# Designing a Helical Binder Around a Helix-Borne Glutamate

The most distinctive feature of this site is a single glutamate on a target helix, touched by several binder side chains at once. The target is nucleoside 2-deoxyribosyltransferase from *Staphylococcus*; the binder is a 69-residue minibinder. The binding effects described here are plausible, but they and the structures are computed predictions, not measurements.

Target sequence: MTKLIYLAGDMLSHGQQLRRAYEKSAFKRLDYEVYNPQDDKSINDKSSADQQGLAERIVTNDTSGIEQADIIVLDYLPHAQGTICELGYIQKLKREKPELKVYVHCTDMRQGTGHIPDEQDRAEFSINQYVYGVILEVTEGRGVQDFEGIRQTLENDTPFTNSILFNMKRIERELEAKGLDFIESHSIERGIEGERHELGFVDGSEISFFVGVDK

Starting binder sequence: SKYLERMLKFLKNLLERVANMSPEEAKKAMDKAYDEYLAEVGGELTKSQQRRFAVVFKVFMKPILFHLQ

Predicted starting complex, target first:
């Protein structure tokens, strides 16, 4: 099953719209599905979006995206009121669904270096303390991280990477147990959910395995 | 075993390194890394271990490169 990332963050300025698009592209390259609210034409296309009930539709669509997500990546900016409201809902959801993974970064250049105070003489003052308490809870103590650190974490936990490493380990063990170390043939069948591999050996032995994108 | 754990750590780090490369760049990087790894640890491996590692590496290079497409 492909994991779904919900992108939470400001999209009211052009720079933030470009930032969300960059984030979406980065995670799509890692084979995540991504819901980015600015790409939802039912709420963000002025030429075609129905203006009646728009505010309610924004909440409905974004809340549904958050509820369906396996992963939240949130850009904290103090002026992004909608994102801060979502953070409160995410806190409630995290308590009910502990497997939800939440990552927070900050793109404010004056405050967005991912600084987390770790010294007693400097408490975190760049973030409202209640908001920071919520961030600590939903991130399981990770707090605000830099985006590249988040991206690398999610790169290492992709379904593909895990499937490859699992099968590498399994195949090496099976080769050792059967005394096999020369393959005669390797066939691959590709499908929507992954690849089926079949290895043939000179003694007539066969080993098969599946490399999937789902866990 | 120490051999298997070392091999899996090598392969995990290699996957992280090539994740944002084109297939052509990744193939070159993987081939180079494989040779460097064997130069570093090959003297500690039995011939059977080296041949099994070669099989594992060869088998999984193709799905890795396809994934980068």
């Amino acid at each position: 099953m492909t994991k779904l990332i919900y992108l939470a963050g400001d999209m009211l300025s052009h720079g933030q719209q470009l930032r969300r698009a960059y984030e979406k592209s980065a995670f799509k390259r890692l084979d995540y599905e991504v819901y980015n609210p600015q790409d939802d034409k039912s709420i963000n296309d002025k030429s075609s979006a129905d203006q009646q009930g728009l505010a309610e539709r924004i909440v409905t669509n974004d809340t549904s995206g958050i509820e369906q997500a396996d992963i939240i990546v949130l850009d904290y900016l103090p002026h992004a009121q909608g994102t801060i409201c979502e953070l409160g809902y995410i806190q409630k959801l995290k308590r009910e669904k502990p497997e939800l993974k939440v990552y927070v970064h900050c793109t404010d250049m004056r405050q967005g270096t991912g600084h987390i105070p770790d010294e007693q003489d400097r408490a975190e003052f760049s973030i409202n303390q209640y908001v920071y308490g919520v961030i600590l809870e939903v991130t399981e103590g990770r707090g605000v991280q830099d985006f590249e650190g988040i991206r690398q974490t999610l790169e290492n936990d992709t379904p593909f990477t895990n499937s490859i490493l699992f099968n590498m380990k399994r195949i090496e063990r099976e080769l050792e147990a059967k005394g096999l170390d020369f393959i005669e043939s390797h066939s691959i069948e590709r499908g929507i959910e992954g690849e089926r591999h079949e290895l043939g050996f000179v003694d007539g032995s066969e080993i098969s395995f599946f490399v999937g994108v789902d866990k | 075993s120490k051999y298997l754990e070392r091999m899996l750590k090598f392969l995990k780090n290699l996957l992280e390194r090539v994740a944002n490369m084109s297939p052509e760049e990744a193939k070159k990087a993987m081939d180079k890394a494989y040779d460097e790894y064997l130069a570093e640890v090959g003297g500690e491996l039995t011939k059977s271990q080296q041949r099994r590692f070669a099989v594992v590496f060869k088998v999984f290079m193709k799905p890795i490169l396809f994934h980068l497409q």

The glutamate is Glu172 of the target. In the starting model, binder residues Tyr3, Leu4 and Met7 on helix 1, and Arg52 and Val56 on helix 3, all meet it. Around it the target offers nonpolar helix residues such as Ile164, Met168 and Leu175, a loop carrying Asp181, and strands carrying His186, Ile188, Arg190 and His197. The starting design is the first baseline.

## Trial 1: valine 56 to phenylalanine, valine 59 to alanine

According to the prediction, the variant carrying valine 56 to phenylalanine and valine 59 to alanine bound the target far worse than the baseline, which was kept. Both residues sit on helix 3. In the baseline, Val56 packed against the target's Met168 and Glu172, and Val59 against His186 and Leu199. The variant could not be placed reliably on the target. One mutation added bulk and the other removed it, so either may have upset the fit; the pair does not show which.

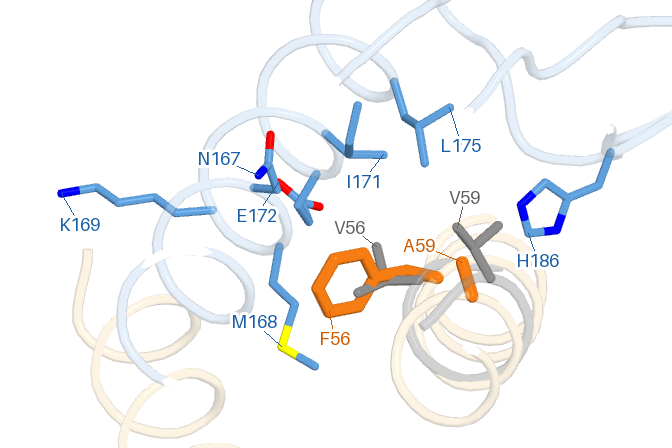
Valine 56 to phenylalanine and valine 59 to alanine, laid onto the earlier pose near target residues Met168, Glu172 and His186, with old side chains gray, new ones orange and the target blue. These views use one predicted model apiece and draw its polar contacts as dashes; the text goes by what most predictions agree on, which may be fewer bonds.

## Trial 2: leucine 4 to isoleucine, arginine 52 to threonine

Set against the baseline, the combination of leucine 4 to isoleucine and arginine 52 to threonine was predicted to underperform it by a wide margin, and was dropped. Leu4, on helix 1, had packed on the target's Lys169, Glu172 and Arg173. Arg52, on helix 3, had formed salt bridges with Glu172 and Glu176 while also packing on Leu175 and Asp181. No dependable bound model emerged. Threonine carries no charge to pair with the two glutamates, a likely handicap, though the leucine change was not tested separately.

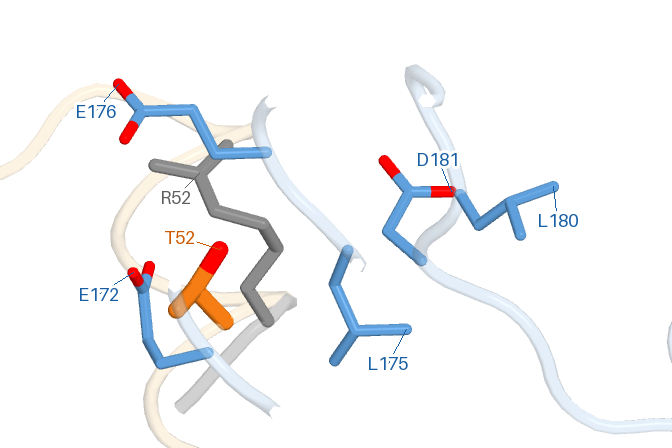
Arginine 52 to threonine, laid onto the earlier pose beside target residues Glu172, Leu175, Glu176 and Asp181.

## Trial 3: arginine 52 to tryptophan

The mutation arginine 52 to tryptophan was flagged as probably much looser than the baseline, by prediction, and the baseline stood. This time Arg52 changed alone. Its place between Glu172 and Glu176 went to a large aromatic side chain, and the model lost confidence in how the binder sat. Tryptophan has ample surface for packing but no positive charge, so size alone probably cannot replace arginine here.

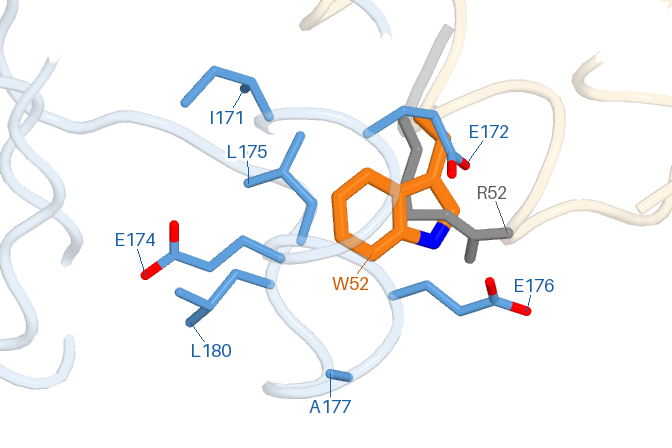
Arginine 52 to tryptophan, laid onto the earlier pose near target residues Glu172, Leu175 and Glu176.

## Trial 4: lysine 62 to alanine

Changing lysine 62 to alanine was predicted to make the binder bind the target much worse, so Lys62 stayed. This helix 3 residue had packed along Ile188, on a target strand. With alanine, the binder had no trustworthy placement. The short side chain offers far less surface to Ile188, which may be part of the reason, though that one contact hardly explains so large a loss.

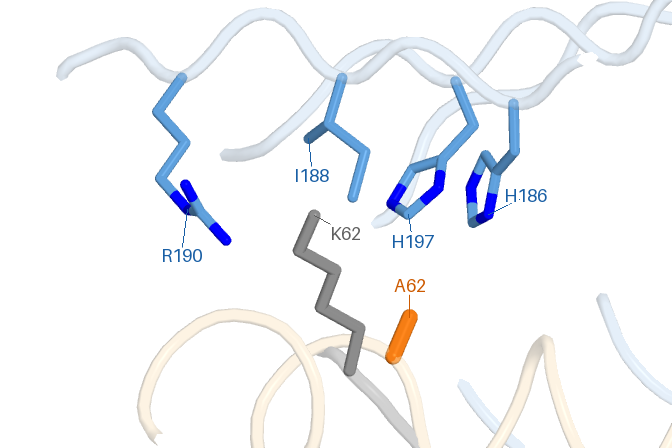
Lysine 62 to alanine, laid onto the earlier pose near target residues His186, Ile188 and Arg190.

## Trial 5: asparagine 20 to serine, arginine 52 to leucine

According to the prediction, the variant with asparagine 20 to serine and arginine 52 to leucine bound far worse than the baseline, and neither mutation was kept. Asn20 lies in a loop and had no steady contact with the target. Arg52 had its salt bridges to Glu172 and Glu176. Again the bound arrangement was uncertain. Leucine could still pack on Leu175 but cannot answer the glutamates' charge, a plausible cause, although the pair was not separated.

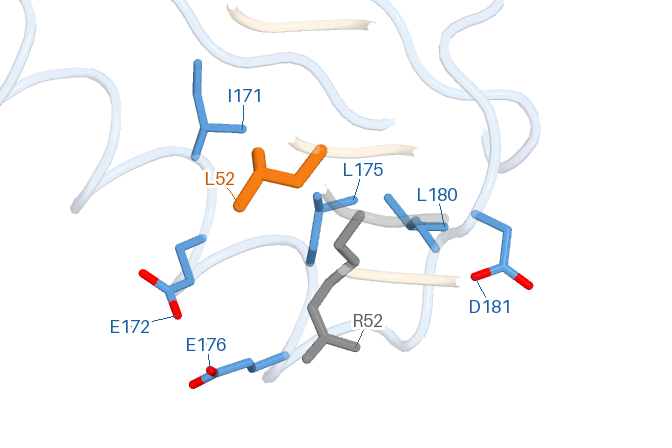
Arginine 52 to leucine beside target residues Glu172, Leu175, Glu176 and Asp181.

## Trial 6: phenylalanine 60 to tryptophan, phenylalanine 66 to leucine

Compared with the baseline, the set phenylalanine 60 to tryptophan and phenylalanine 66 to leucine was predicted to fall far short, and the baseline was unchanged. Phe60, on helix 3, had been surrounded by the target's Ile164, Asn167, Met168, Ile171 and Phe209. Phe66, further along the helix, had packed on Arg190. The variant's position on the target could not be settled. Tryptophan may be too large for the space Phe60 filled, but the leucine change could equally have contributed.

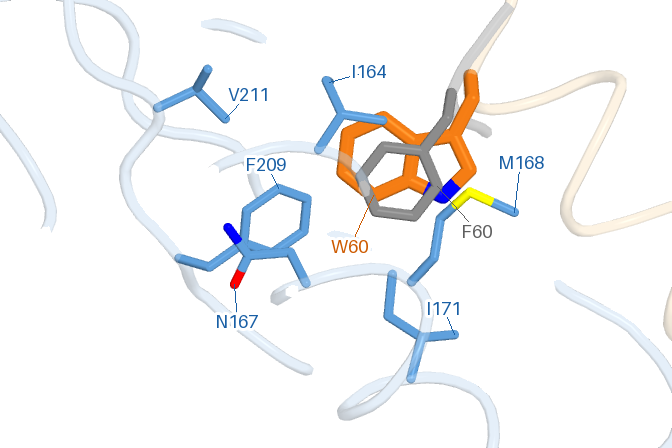
Phenylalanine 60 to tryptophan among target residues Ile164, Met168, Ile171 and Phe209.

## Trial 7: histidine 67 to asparagine

The mutation histidine 67 to asparagine was flagged as probably much looser than the baseline, again by prediction, and was not adopted. His67 lies near the end of helix 3, where it packed on the target's Phe160. The asparagine variant gave no reliable bound model. Its smaller side chain probably offers Phe160 less to rest against.

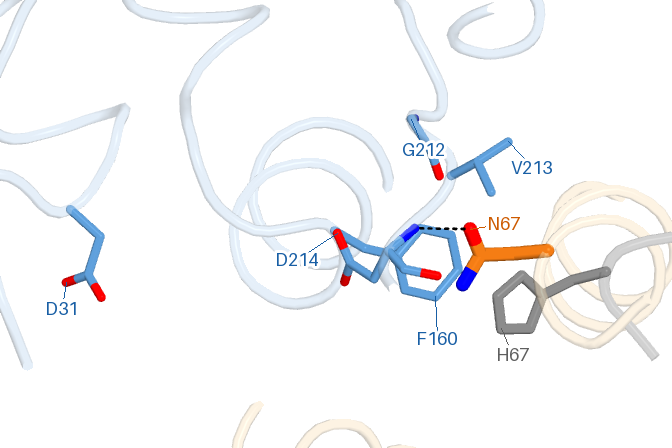
Histidine 67 to asparagine near target residues Phe160, Gly212 and Val213.

## Trial 8: histidine 67 to leucine

Replacing histidine 67 with leucine was predicted to make the binder bind the target much worse, and histidine remained. The contact at stake was the same one, with Phe160, and confidence in the bound pose was lost once more. A nonpolar leucine should be compatible with Phe160, so this contact does not explain the result.

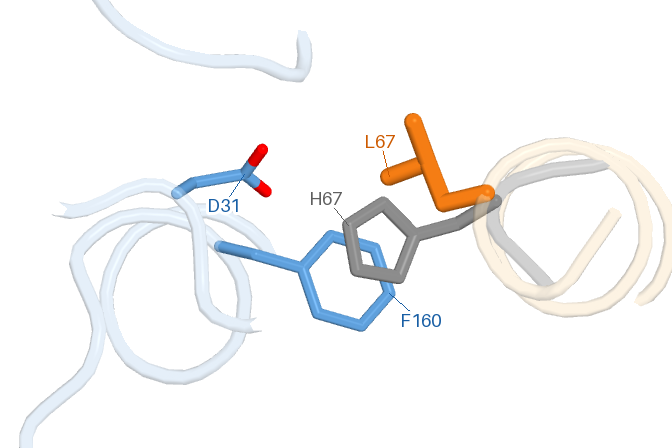
Histidine 67 to leucine near target residue Phe160.

## Trial 9: arginine 51 to glutamine

According to the prediction, the arginine 51 to glutamine variant bound the target far worse than the baseline, so Arg51 was retained. On helix 3, Arg51 had packed on Asp181, in a target loop, and formed a salt bridge with it. Glutamine held no steady contact there, and neighboring Arg52 lost its salt bridge with Glu176. Glutamine is polar but uncharged, so the missing attraction to Asp181 probably mattered.

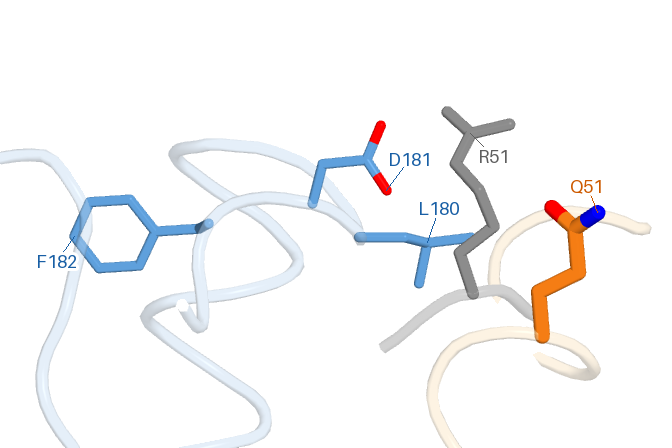
Arginine 51 to glutamine near target residues Leu180, Asp181 and Phe182.

## Trial 10: alanine 19 to serine, serine 48 to tyrosine

Measured against the baseline, the pair alanine 19 to serine and serine 48 to tyrosine was predicted to underperform it heavily, and was set aside. Neither original residue had a steady target contact, and Ser19 gained none. Tyr48, on helix 3, did: it packed on Gly179, Leu180 and Asp181 and hydrogen-bonded to the backbone of Leu175, Gly179 and Leu180. The contacts do not explain the poor result; they show only that added contacts need not mean better predicted binding.

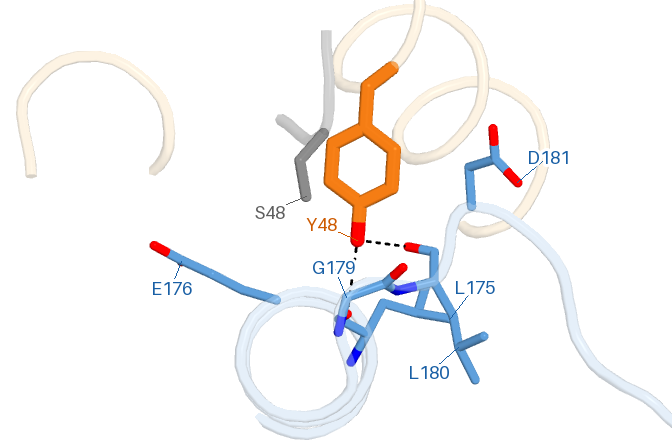
Serine 48 to tyrosine against target residues Leu175, Gly179, Leu180 and Asp181.

## Trial 11: tyrosine 3 to glutamine, valine 55 to leucine

The mutations tyrosine 3 to glutamine and valine 55 to leucine were together flagged as probably much looser than the baseline, on prediction, and neither was carried forward. Tyr3, on helix 1, had packed on Glu172 and hydrogen-bonded to it. Val55, on helix 3, had packed on Leu175, Asp181 and Ile183. The variant had no well-defined seat on the target. Glutamine lacks tyrosine's broad ring, and leucine is larger than valine; either difference may have counted.

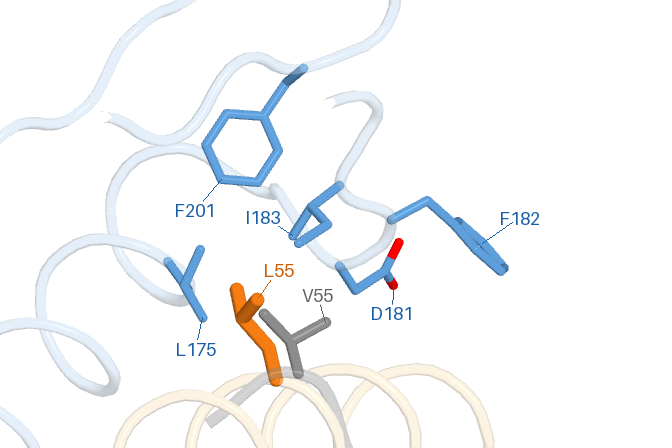
Valine 55 to leucine, laid onto the earlier pose near target residues Leu175, Asp181 and Ile183.

## Trial 12: tyrosine 3 to histidine

Substituting histidine for tyrosine 3 was predicted to make the binder bind the target much worse, and Tyr3 was kept. Here position 3 was tested alone. The tyrosine's packing and hydrogen bond to Glu172 were no longer supported by a confident model. Histidine is also aromatic and polar, but smaller, so tyrosine's reach may be what matters.

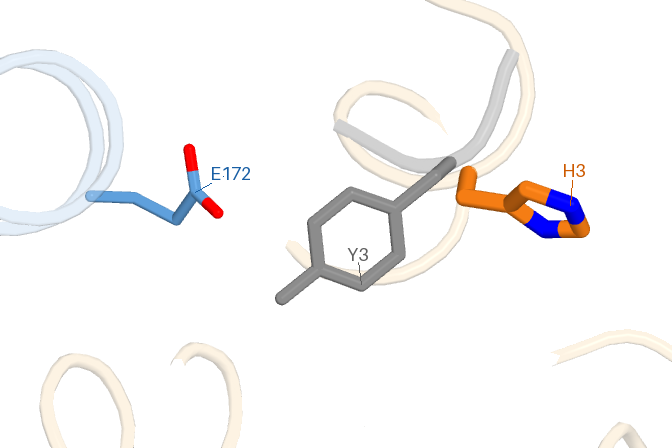
Tyrosine 3 to histidine, laid onto the earlier pose beside target residue Glu172.

## Trial 13: proline 63 to alanine

According to the prediction, the proline 63 to alanine variant bound the target far better than the baseline, and it became the new baseline. Pro63, on helix 3, had packed on Ile164 and His197; Ala63 made only slight contact with these and Ile188. Elsewhere, Leu15 now packed on Phe160, Val59 on Met168, and Lys62 hydrogen-bonded to the backbone of His186. Phe60 lost contact with Asn167, Ile171 and Phe209. Alanine generally suits a helix better than proline, which may have let helix 3 settle more favorably.

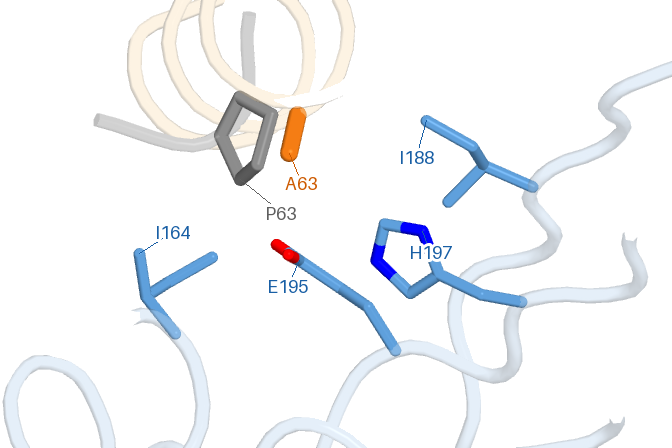
Proline 63 to alanine near target residues Ile164, Ile188 and His197.

## Trial 14: alanine 19 to lysine, histidine 67 to arginine

Relative to the new baseline, the set alanine 19 to lysine and histidine 67 to arginine was predicted to outperform it clearly, and both mutations were carried forward. Residue 19 had no steady target contact before or after. His67 had packed on Phe160 and Val213 and hydrogen-bonded to Glu195. Arg67 kept the packing, formed a salt bridge with Glu195 and hydrogen-bonded to the backbone of Gly212, while Ile64 lost its packing on Ile164. Arginine's positive charge suits Glu195, but the pair was not split, so the gain cannot be assigned to it alone.

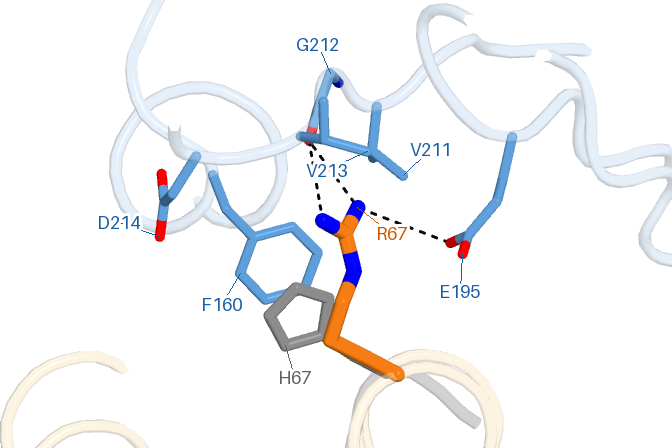
Histidine 67 to arginine near target residues Phe160, Glu195, Gly212 and Val213.

## Trial 15: asparagine 13 to glutamate, leucine 15 to tyrosine

The mutations asparagine 13 to glutamate and leucine 15 to tyrosine were flagged as probably much looser than the baseline, by prediction, and were rejected. Both sit on helix 1. Residue 13 had no steady target contact in either form. Leu15 had packed on Phe160 and Thr161; Tyr15 kept only Phe160. That lost contact may have contributed, but it seems small beside the predicted drop, and the two changes were not separated.

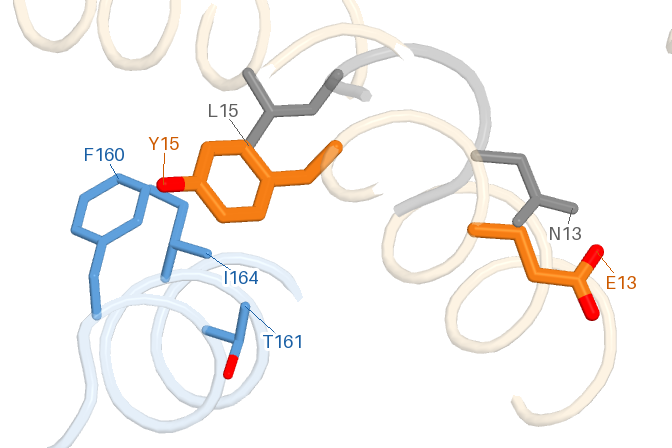
Asparagine 13 to glutamate and leucine 15 to tyrosine near target residues Phe160, Thr161 and Ile164.

## The best design

The overall best was the design from trial 14, carrying alanine 19 to lysine, proline 63 to alanine and histidine 67 to arginine. It was predicted to bind far better than the starting design, with a confidently modeled interface.

Final binder sequence: SKYLERMLKFLKNLLERVKNMSPEEAKKAMDKAYDEYLAEVGGELTKSQQRRFAVVFKVFMKAILFRLQ

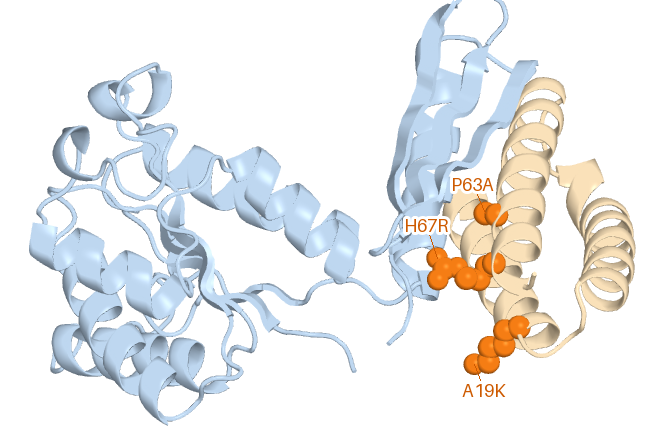
The whole final complex, with the target pale blue, the binder pale orange and the side chains that differ from the start shown as orange spheres.

## What this target wants from a binder

The predictions favor positive charge opposite the target's acidic residues. Arg52 faces Glu172 and Arg51 faces Asp181; every uncharged replacement tried at either position fared far worse, though two of the three at position 52 came with a second change. At position 67, arginine beside Glu195 belonged to an improved pair, while asparagine and leucine each failed alone.

They also favor keeping Tyr3 against Glu172, since histidine alone was much worse, and a long side chain at position 62, where Lys62 reaches His186 and Ile188. Nonpolar residues at positions 15, 55, 56, 59 and 60 cover Phe160, Met168, Leu175 and their neighbors. Changes there did badly, but always in pairs, so the case for each exact side chain is weaker.

At position 63, small alanine was favored over proline, even though it touches the target only lightly. What to avoid, on these predictions, is removing charge near the acidic residues, trimming Lys62, or assuming that a new contact, like that of Tyr48, must help.